# Reading mutations in an antibody Fv against a Microviridae nonstructural protein

The starting design is an antibody Fv set against a nonstructural protein from Microviridae sp. Its heavy chain lies mainly along acidic strands and loops, while its light chain meets a largely basic helical patch.

Target: MKNSEKQKSPIQNLYGIYDVKAGRYFPPFTNENHKTAVRAFRSMANSEESLIAKNPEDFRLFHFGDFDPNDGQIDALDQPFHVCDAMDFFREQNPTESTSIEHLIL

Starting design: VH: QVQLQQSGAELSKPGASVKMSCKASGYTFTSYYMHWIKQRPGQGLEWIGYIYPSRGITEYNQNFKDKATLTADKSSSTAYMELSSLTSEDSAVYYCARDEPVYKYWGQGTTLTVSS VL: DIQLTQSPSSLAVSAGDNVTMSCKSSQSVGDDEENFYFLAWYQQKPGQSPKLLIYWARKRFSGVPDRFTGSGSGTDFTLTISRVQVEDLAIYYCHQFDDGFTFGGGTKLEIK

Predicted structure:
């Protein structure tokens, strides 16, 4: 029987949140994809008790690489890839960038 | 400095197969997905598939599932695409591009001409 | 699969003009509540490989002039080029990477 017939878990993505003021990352975490990682990051940025919610201008989400849950291997990117900033979630309430109603009226 | 160097132009006959290469340098080959993209003359871009060289994991566009085979050689940092059962519809420029998750780096393209 | 429809298919303008081109997806390519979209714009000059301009719908890639602006949400996205220059002659493609990998048909920009 070939090894390719075994059930395998999908490759996970490895992320970190950078604290600009401290000059370091929080402990890394995994998520299925960038969409789920951004959602998790926004949830932390909206929590009233978190350091991120209090200082959103100081925190940035990065993609570090991949994690294979089947054997524990980590394949790190040469440099972290910047995904988004915590401030991105607060600036999204500006309707002129996202709404066609104002564009049509003006 | 990141570079993707693709193999030279190919001239093939209908029914044959061709294997083209994309040699990567300037980065850790196994840490990034390599994608292949087709561009027919005067037409847009069409995604073929990717390979994750670290694990040999591939995913294909359904339209290319029976057409393209993606492989990689970690020791030479080279990705390969083999196209089988060639027809005139396969005449195109083929690009390799590095993913993470946007295509920051592209090869120069390999032109394939399939003529009777 | 998510389909991307670009319009217009081509246009010709004078240097110094402002240009707007559209990319519409058959379904959302991200998360509207997060206002975060898996959409990129690429520029392909004659005889060259495509080059990344914009990702996450709005974020300029490093080294891209600020006259290139991405905007939009949901299923409607726009690339705007202000003060168009002669070297902007190219075909512009939108690309989604939320569910699968799909390119739009392209918008060809010509400079009169």
């Amino acid at each position: 029987m070939k090894n390719s017939e075994k059930q395998k878990s999908p490759i996970q993505n490895l992320y970190g949140i950078y604290d600009v003021k401290a000059g370091r990352y929080f402990p890394p975490f995994t998520n299925e994809n960038h969409k789920t990682a951004v959602r998790a990051f926004r949830s932390m940025a909206n929590s009233e008790e978190s350091l991120i919610a209090k200082n959103p201008e100081d925190f940035r989400l990065f993609h570090f690489g991949d994690f294979d849950p089947n054997d524990g291997q980590i394949d790190a990117l040469d440099q972290p890839f910047h995904v988004c900033d915590a401030m991105d979630f607060f600036r999204e309430q500006n309707p002129t960038e996202s709404t066609s109603i104002e564009h049509l009226i003006l | 400095q990141v570079q993707l160097q693709q193999s030279g132009a190919e001239l093939s006959k209908p029914g044959a197969s061709v294997k083209m290469s994309c040699k990567a340098s300037g980065y850790t080959f196994t840490s990034y997905y390599m994608h292949w993209i087709k561009q027919r003359p005067g037409q847009g871009l069409e995604w073929i598939g990717y390979i994750y060289p670290s694990r040999g994991i591939t995913e294909y566009n359904q339209n290319f599932k029976d057409k393209a085979t993606l492989t990689a050689d970690k020791s030479s940092s080279t990705a390969y695409m083999e196209l089988s059962s060639l027809t005139s519809e396969d005449s195109a420029v083929y690009y390799c591009a590095r993913d993470e998750p946007v295509y920051k780096y592209w090869g120069q393209g390999t032109t394939l001409t399939v003529s009777s | 699969d998510i389909q991307l429809t670009q319009s217009p298919s081509s246009l010709a303008v004078s240097a110094g003009d402002n240009v707007t081109m559209s990319c519409k997806s058959s379904q959302s390519v991200g998360d509207d509540e997060e206002n975060f979209y898996f959409l990129a714009w690429y520029q392909q000059k004659p005889g060259q490989s495509p080059k990344l301009l914009i990702y996450w719908a709005r974020k300029r890639f490093s080294g891209v002039p600020d006259r290139f602006t991405g905007s939009g949400s949901g299923t409607d996205f726009t690339l705007t080029i202000s003060r168009v220059q002669v070297e902007d002659l190219a075909i512009y493609y939108c690309h989604q990477f939320d569910d699968g990998f799909t390119f739009g048909g392209g918008t060809k920009l010509e400079i009169k």

Numbering runs sequentially along each chain, without an antibody numbering scheme. Every structure here, and every gain, loss or tie, is a computed estimate rather than a measurement. Each variant is built on and compared with the current lead, initially the starting design.

## 1. Light-chain 98

Problem: What does serine in place of light-chain Asp98 do?

Solution: The modelled interface improves, and this variant becomes the current lead. The CDR-L3 salt bridge to target Lys35 gives way to a glancing contact. Elsewhere, heavy-chain Glu100 gains a hydrogen bond to target His34 and light-chain Trp56 reaches target Phe81, which may outweigh the loss.

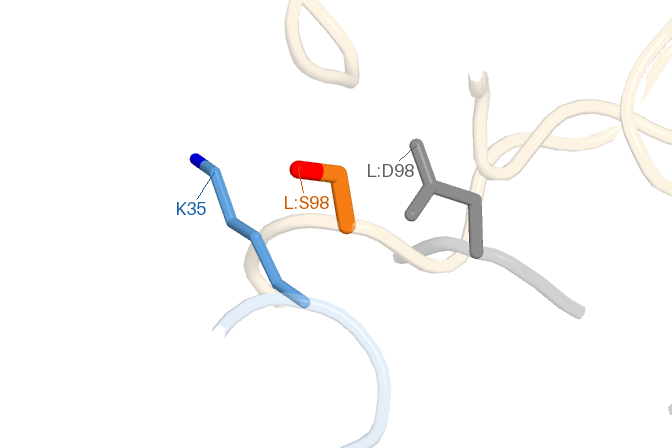
Serine (orange) in place of light-chain Asp98 (gray), with target Lys35 (blue). Throughout, dashed lines are the polar contacts of just the one model drawn; a bond that most other predictions lack is treated as absent in the text.

## 2. Heavy-chain 55 and light-chain 36

Problem: What follows from tyrosine in place of heavy-chain Arg55, with methionine in place of light-chain Phe36?

Solution: The modelled interface deteriorates sharply, leaving no reliable pose. In CDR-H2, arginine forms salt bridges with target Asp68 and Asp71; in CDR-L1, phenylalanine rests against target Val38 and Cys84. Losing either the charge or the ring could be responsible.

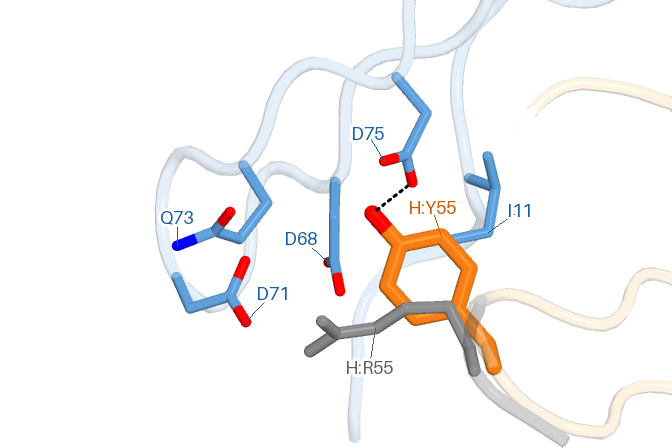
Tyrosine in place of heavy-chain Arg55, with target Asp68, Asp71 and Gln73.

## 3. Heavy-chain 52

Problem: How does histidine fare in place of heavy-chain Tyr52?

Solution: A large deterioration of the modelled interface follows, and the binder's placement becomes uncertain. This CDR-H2 tyrosine both packs against and hydrogen-bonds to target Asp66 and Asp75. The shorter histidine may be unable to serve both.

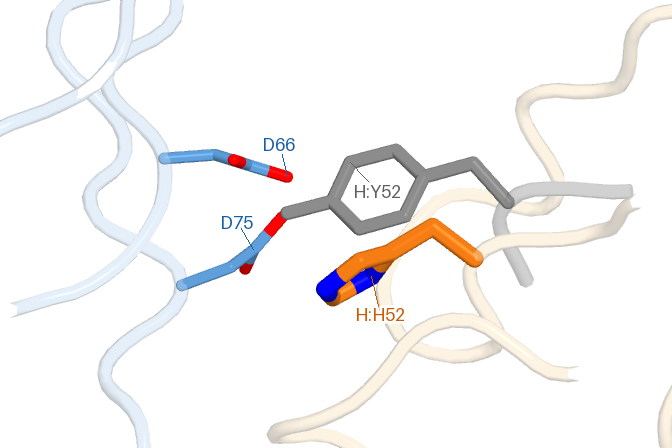
Histidine in place of heavy-chain Tyr52, with target Asp66 and Asp75.

## 4. Heavy-chain 101 and light-chain 60

Problem: What about valine in place of heavy-chain Pro101, plus leucine in place of light-chain Arg60?

Solution: The modelled interface deteriorates. In CDR-H3, valine keeps proline's contact with target Phe81 and adds His34, but light-chain Tyr55 and Trp56 lose their packing on Phe81. Position 60 makes no lasting contact either way, though its share of the effect is unknown.

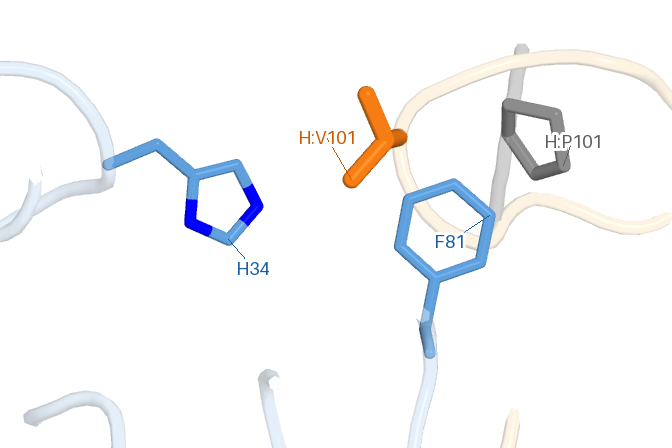
Valine in place of heavy-chain Pro101, with target His34 and Phe81.

## 5. Heavy-chain 102

Problem: Does alanine in place of heavy-chain Val102 matter?

Solution: It makes the modelled interface deteriorate severely. Neither residue touches the target consistently here, so contacts offer no explanation. Valine may help support CDR-H3.

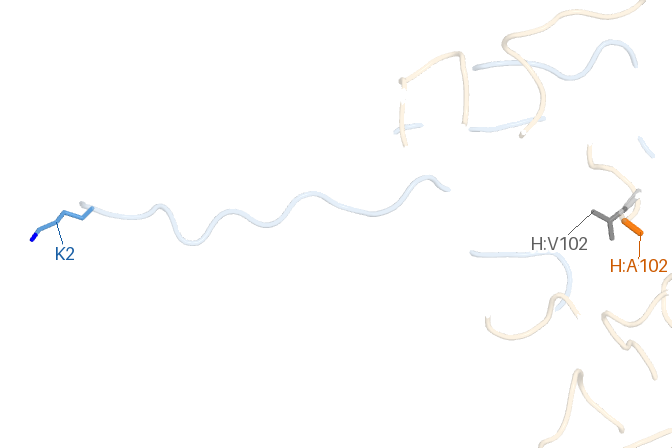
Alanine in place of heavy-chain Val102, with target Lys2.

## 6. Light-chain 34 and 58

Problem: What happens with threonine in place of light-chain Glu34 and lysine in place of light-chain Arg58?

Solution: The modelled interface improves, and both mutations enter the current lead. In CDR-L1, glutamate lies against target Arg39 and Arg42, forming a salt bridge with the latter. Threonine instead packs against Val38 and Arg42, so a compact side chain may suit this helix. Position 58 has no stable contact before or after, but neither mutation can be credited alone.

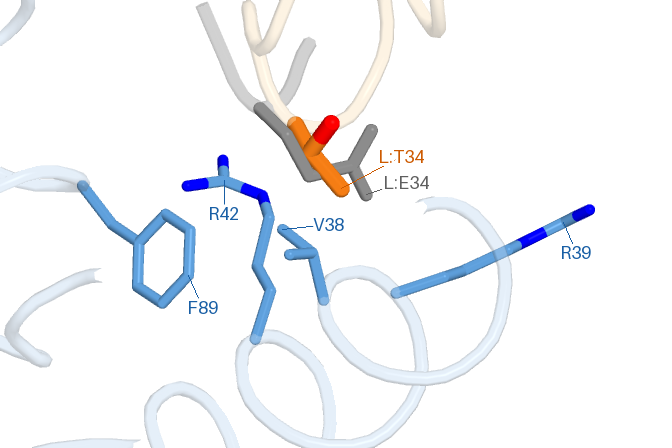
Threonine in place of light-chain Glu34, with target Val38, Arg39 and Arg42.

## 7. Heavy-chain 100 and light-chain 38

Problem: What comes of phenylalanine in place of heavy-chain Glu100, with histidine in place of light-chain Phe38?

Solution: The modelled interface deteriorates greatly, and no dependable pose emerges. The glutamate hydrogen-bonds to target His34 and His63, which phenylalanine's side chain cannot do. Light-chain Phe38 lies against target His34 and Lys35, where a more polar ring may also fit poorly.

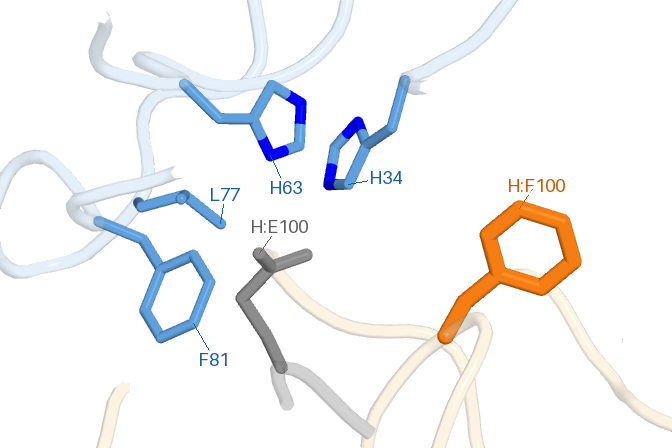
Phenylalanine in place of heavy-chain Glu100, laid onto the earlier design's pose, with target His34, His63 and Phe81.

## 8. Light-chain 36

Problem: What is the effect of asparagine in place of light-chain Phe36?

Solution: A steep deterioration leaves the modelled interface without a trustworthy pose. Phenylalanine covers target Val38 and Val83, and a small polar amide is probably a poor partner for these nonpolar groups.

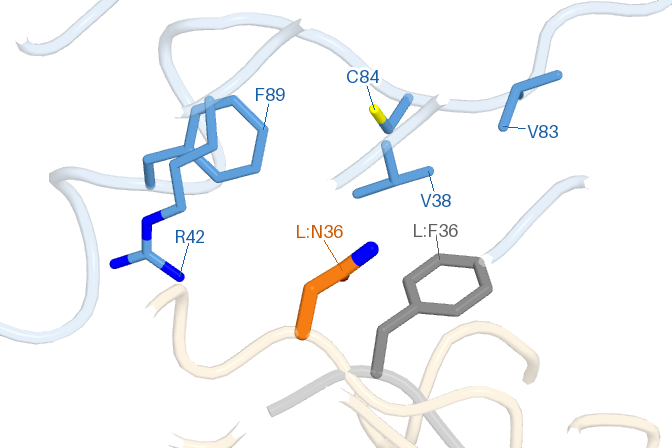
Asparagine in place of light-chain Phe36, with target Val38, Val83 and Cys84.

## 9. Heavy-chain 31 and 32

Problem: How does CDR-H1 respond to asparagine in place of heavy-chain Ser31 and arginine in place of heavy-chain Tyr32?

Solution: The modelled interface deteriorates markedly. Asparagine retains serine's hydrogen bond to the backbone of target Ala76. Arginine still touches target Leu77 but lacks tyrosine's bond to the Asp78 backbone. That loss is a plausible cause, although the mutations are not separated.

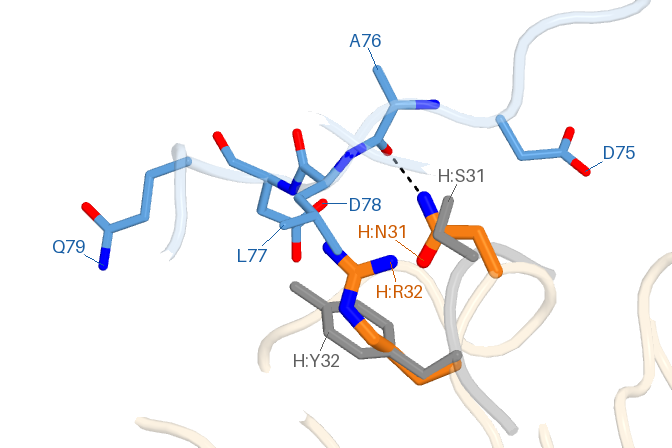
Asparagine and arginine in place of heavy-chain Ser31 and Tyr32, with target Ala76, Leu77 and Asp78.

## 10. Heavy-chain 101

Problem: What does leucine in place of heavy-chain Pro101 bring?

Solution: It brings a deterioration of the modelled interface. Leucine adds target His34 to the Phe81 contact, but the binder shifts, and light-chain Trp56 leaves Phe81 while new contacts form elsewhere. As with valine, proline's restraint on the loop may be worth more than extra packing.

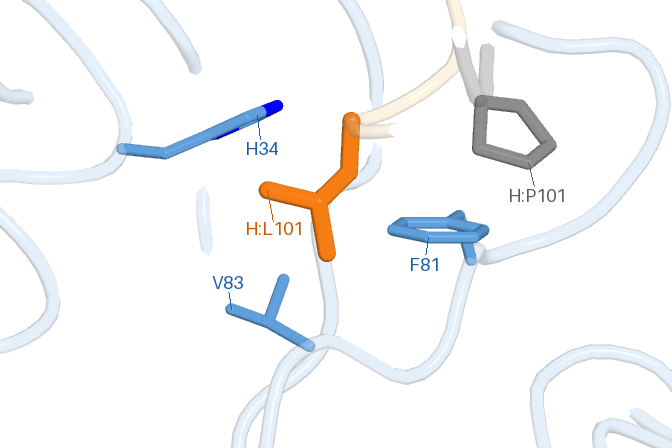
Leucine in place of heavy-chain Pro101, with target His34, Phe81 and Val83.

## 11. Heavy-chain 27 and 32

Problem: What results from glutamate in place of heavy-chain Tyr27 and histidine in place of heavy-chain Tyr32?

Solution: The modelled interface deteriorates drastically, and the pose is unresolved. Tyr27 only grazes target Asp78, but an acid there might repel it. Histidine may also fail to reproduce Tyr32's packing on target Leu77 and its bond to the Asp78 backbone.

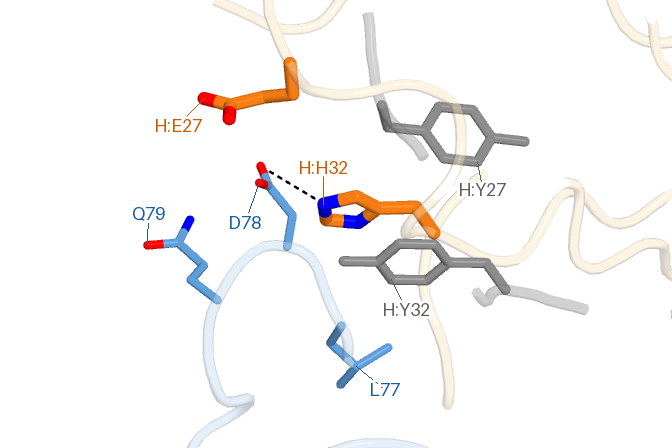
Glutamate and histidine in place of heavy-chain Tyr27 and Tyr32, with target Leu77, Asp78 and Gln79.

## 12. Heavy-chain 31

Problem: How does leucine do in place of heavy-chain Ser31?

Solution: Here the modelled interface deteriorates. Leucine touches target Asp75, Ala76 and Leu77 but gives up the hydrogen bond to the Ala76 backbone. This exposed stretch of backbone seems to prefer a polar partner.

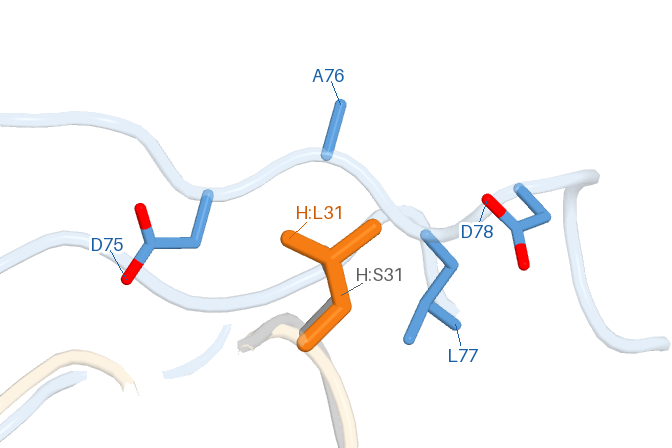
Leucine in place of heavy-chain Ser31, with target Asp75, Ala76 and Leu77.

## 13. Light-chain 31

Problem: What changes with asparagine in place of light-chain Asp31?

Solution: The modelled interface deteriorates substantially. In the current lead, this CDR-L1 aspartate only brushes target Arg39, and asparagine makes no persistent contact. So small a change hardly explains the result; the negative charge may attract the basic helix from a distance.

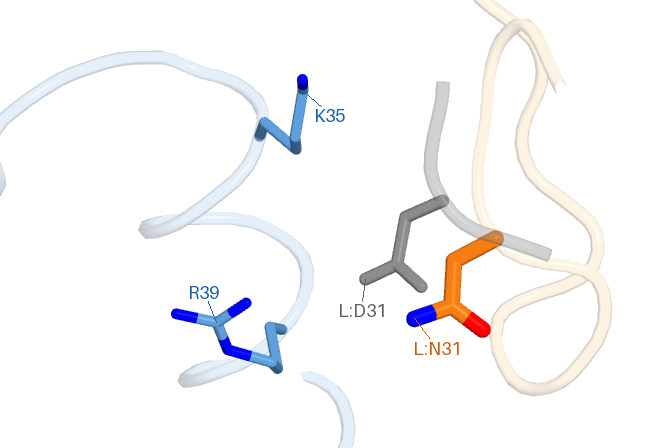
Asparagine in place of light-chain Asp31, with target Lys35 and Arg39.

## 14. Heavy-chain 32

Problem: What happens with threonine in place of heavy-chain Tyr32?

Solution: The deterioration of the modelled interface is large, with no convincing pose. Threonine has a hydroxyl, but probably lacks the reach to cover target Leu77 and bond to the Asp78 backbone. This mutation isolates position 32, supporting its role in the earlier pairs.

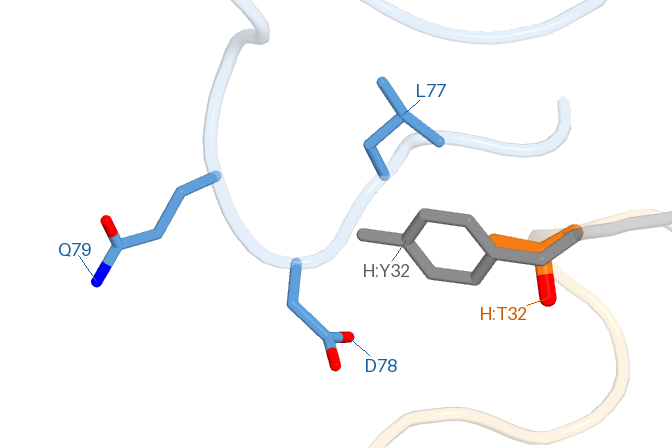
Threonine in place of heavy-chain Tyr32, with target Leu77, Asp78 and Gln79.

## 15. Heavy-chain 99 and light-chain 98

Problem: What follows from asparagine in place of heavy-chain Asp99, with aspartate in place of light-chain Ser98?

Solution: The modelled interface improves, making this the current lead. The restored aspartate regains its salt bridge to target Lys35, and heavy-chain Pro101 and light-chain Trp56 now pack against target His34. Position 99 in CDR-H3 has no regular contact in either form. Since removing Asp98 helps in variant 1, the bridge alone is a doubtful explanation.

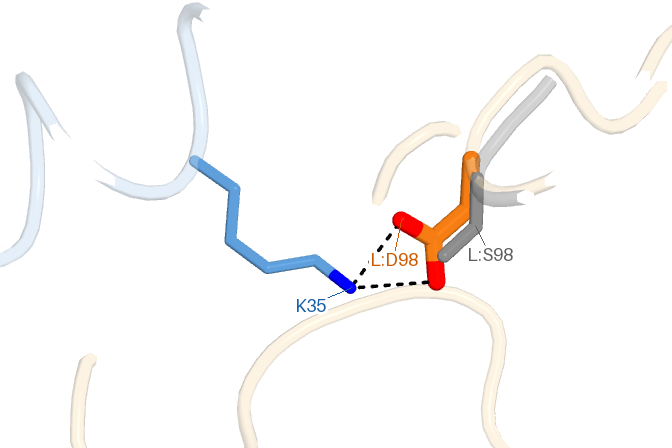
Aspartate in place of light-chain Ser98, with target Lys35.

## 16. Heavy-chain 55 and light-chain 34

Problem: What about tyrosine in place of heavy-chain Arg55, now with valine in place of light-chain Thr34?

Solution: The modelled interface deteriorates heavily. Tyrosine hydrogen-bonds to target Asp68 and Gln73 but cannot replace arginine's salt bridges. Valine keeps target Arg42 and gains Phe89, losing Val38 and Arg39. Both variants lacking Arg55 fare badly, which suggests its charge matters, though each carries a second mutation.

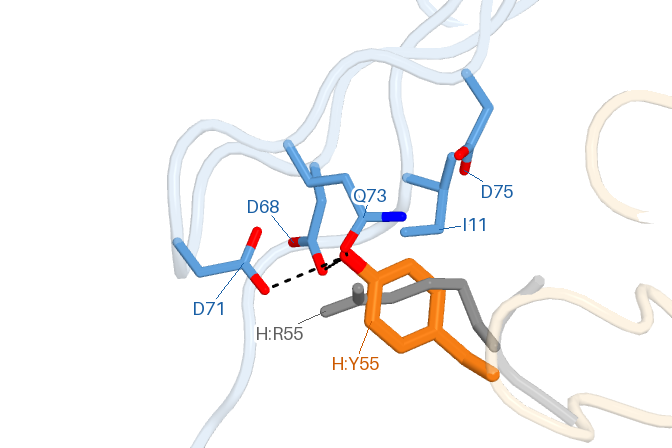
Tyrosine in place of heavy-chain Arg55, with target Ile11, Asp68, Asp71 and Gln73.

## 17. Heavy-chain 52 and light-chain 38

Problem: How does histidine in place of heavy-chain Tyr52 fare alongside leucine in place of light-chain Phe38?

Solution: The modelled interface is essentially unchanged, and the current lead stays. Histidine keeps only the hydrogen bond to target Asp66. Leucine retains target Lys35, while light-chain Phe36 takes up the contact with His34. The contrast with variant 3 suggests that histidine's cost depends on the surrounding sequence.

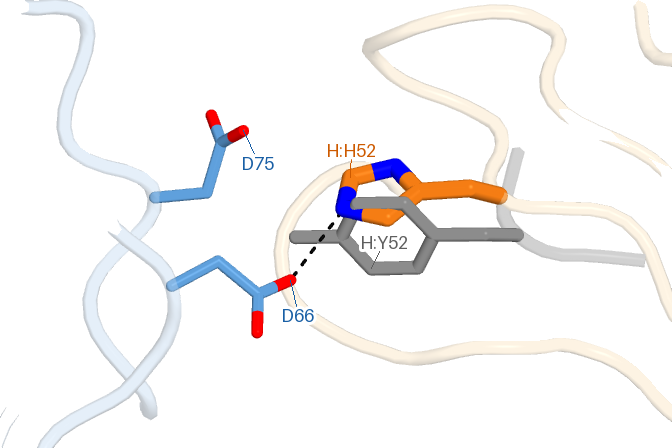
Histidine in place of heavy-chain Tyr52, with target Asp66 and Asp75.

## 18. Heavy-chain 101 and light-chain 33

Problem: What comes of glycine in place of heavy-chain Pro101 and glutamine in place of light-chain Glu33?

Solution: The modelled interface deteriorates by a wide margin. Glycine loses target Phe81 and scarcely reaches His34, and heavy-chain Glu100 loses its bond to target His63. Glutamine preserves the backbone hydrogen bond to target Arg42. A looser CDR-H3, the lost charge, or both may be responsible.

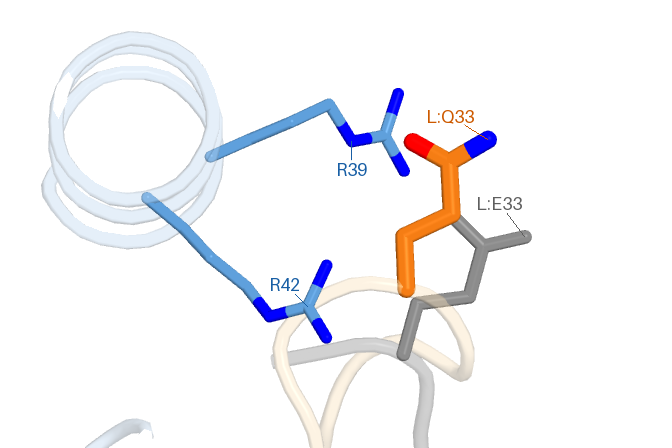
Glutamine in place of light-chain Glu33, with target Arg39 and Arg42.

## The resulting design

Variant 15 is the best overall, with a confidently modelled interface that improves greatly on the start. It carries heavy-chain Asn99 and light-chain Thr34 and Lys58, with light-chain Asp98 restored.

Final design: VH: QVQLQQSGAELSKPGASVKMSCKASGYTFTSYYMHWIKQRPGQGLEWIGYIYPSRGITEYNQNFKDKATLTADKSSSTAYMELSSLTSEDSAVYYCARNEPVYKYWGQGTTLTVSS VL: DIQLTQSPSSLAVSAGDNVTMSCKSSQSVGDDETNFYFLAWYQQKPGQSPKLLIYWAKKRFSGVPDRFTGSGSGTDFTLTISRVQVEDLAIYYCHQFDDGFTFGGGTKLEIK

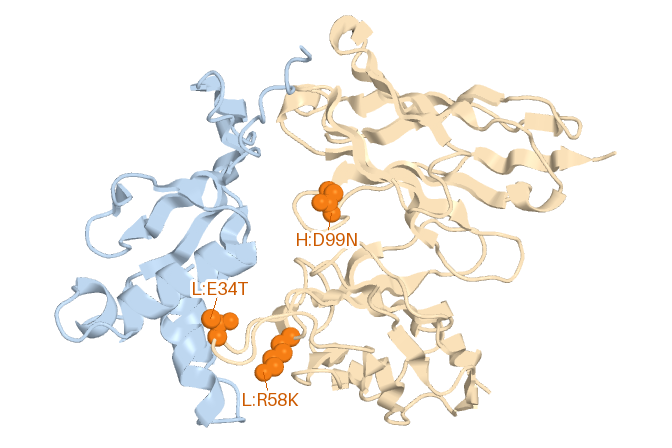
The final complex, with the target pale blue, the binder pale orange and side chains that differ from the start as orange spheres.

## What the predictions favor

On the heavy chain, the predictions favor Arg55's positive charge against target Asp68 and Asp71, a hydrogen-bonding residue at 31 beside Ala76, and Tyr32 spanning Leu77 and the Asp78 backbone. Tyrosine is the safer choice at 52, facing target Asp66 and Asp75. In CDR-H3, they favor polar Glu100 near target His63, rigid Pro101 against His34 and Phe81, and retaining Val102.

On the light chain, they favor Phe36 over target Val38 and Val83, an acid at 31 near Arg39, and a nonpolar residue at 38 against Lys35. Compact Thr34 accompanies a gain, though only in a paired change, and the value of Asp98 appears to depend on context.

The predictions argue against trading backbone hydrogen bonds for bulk, putting small polar groups on the nonpolar patch, or assuming that a residue with few contacts is free to change.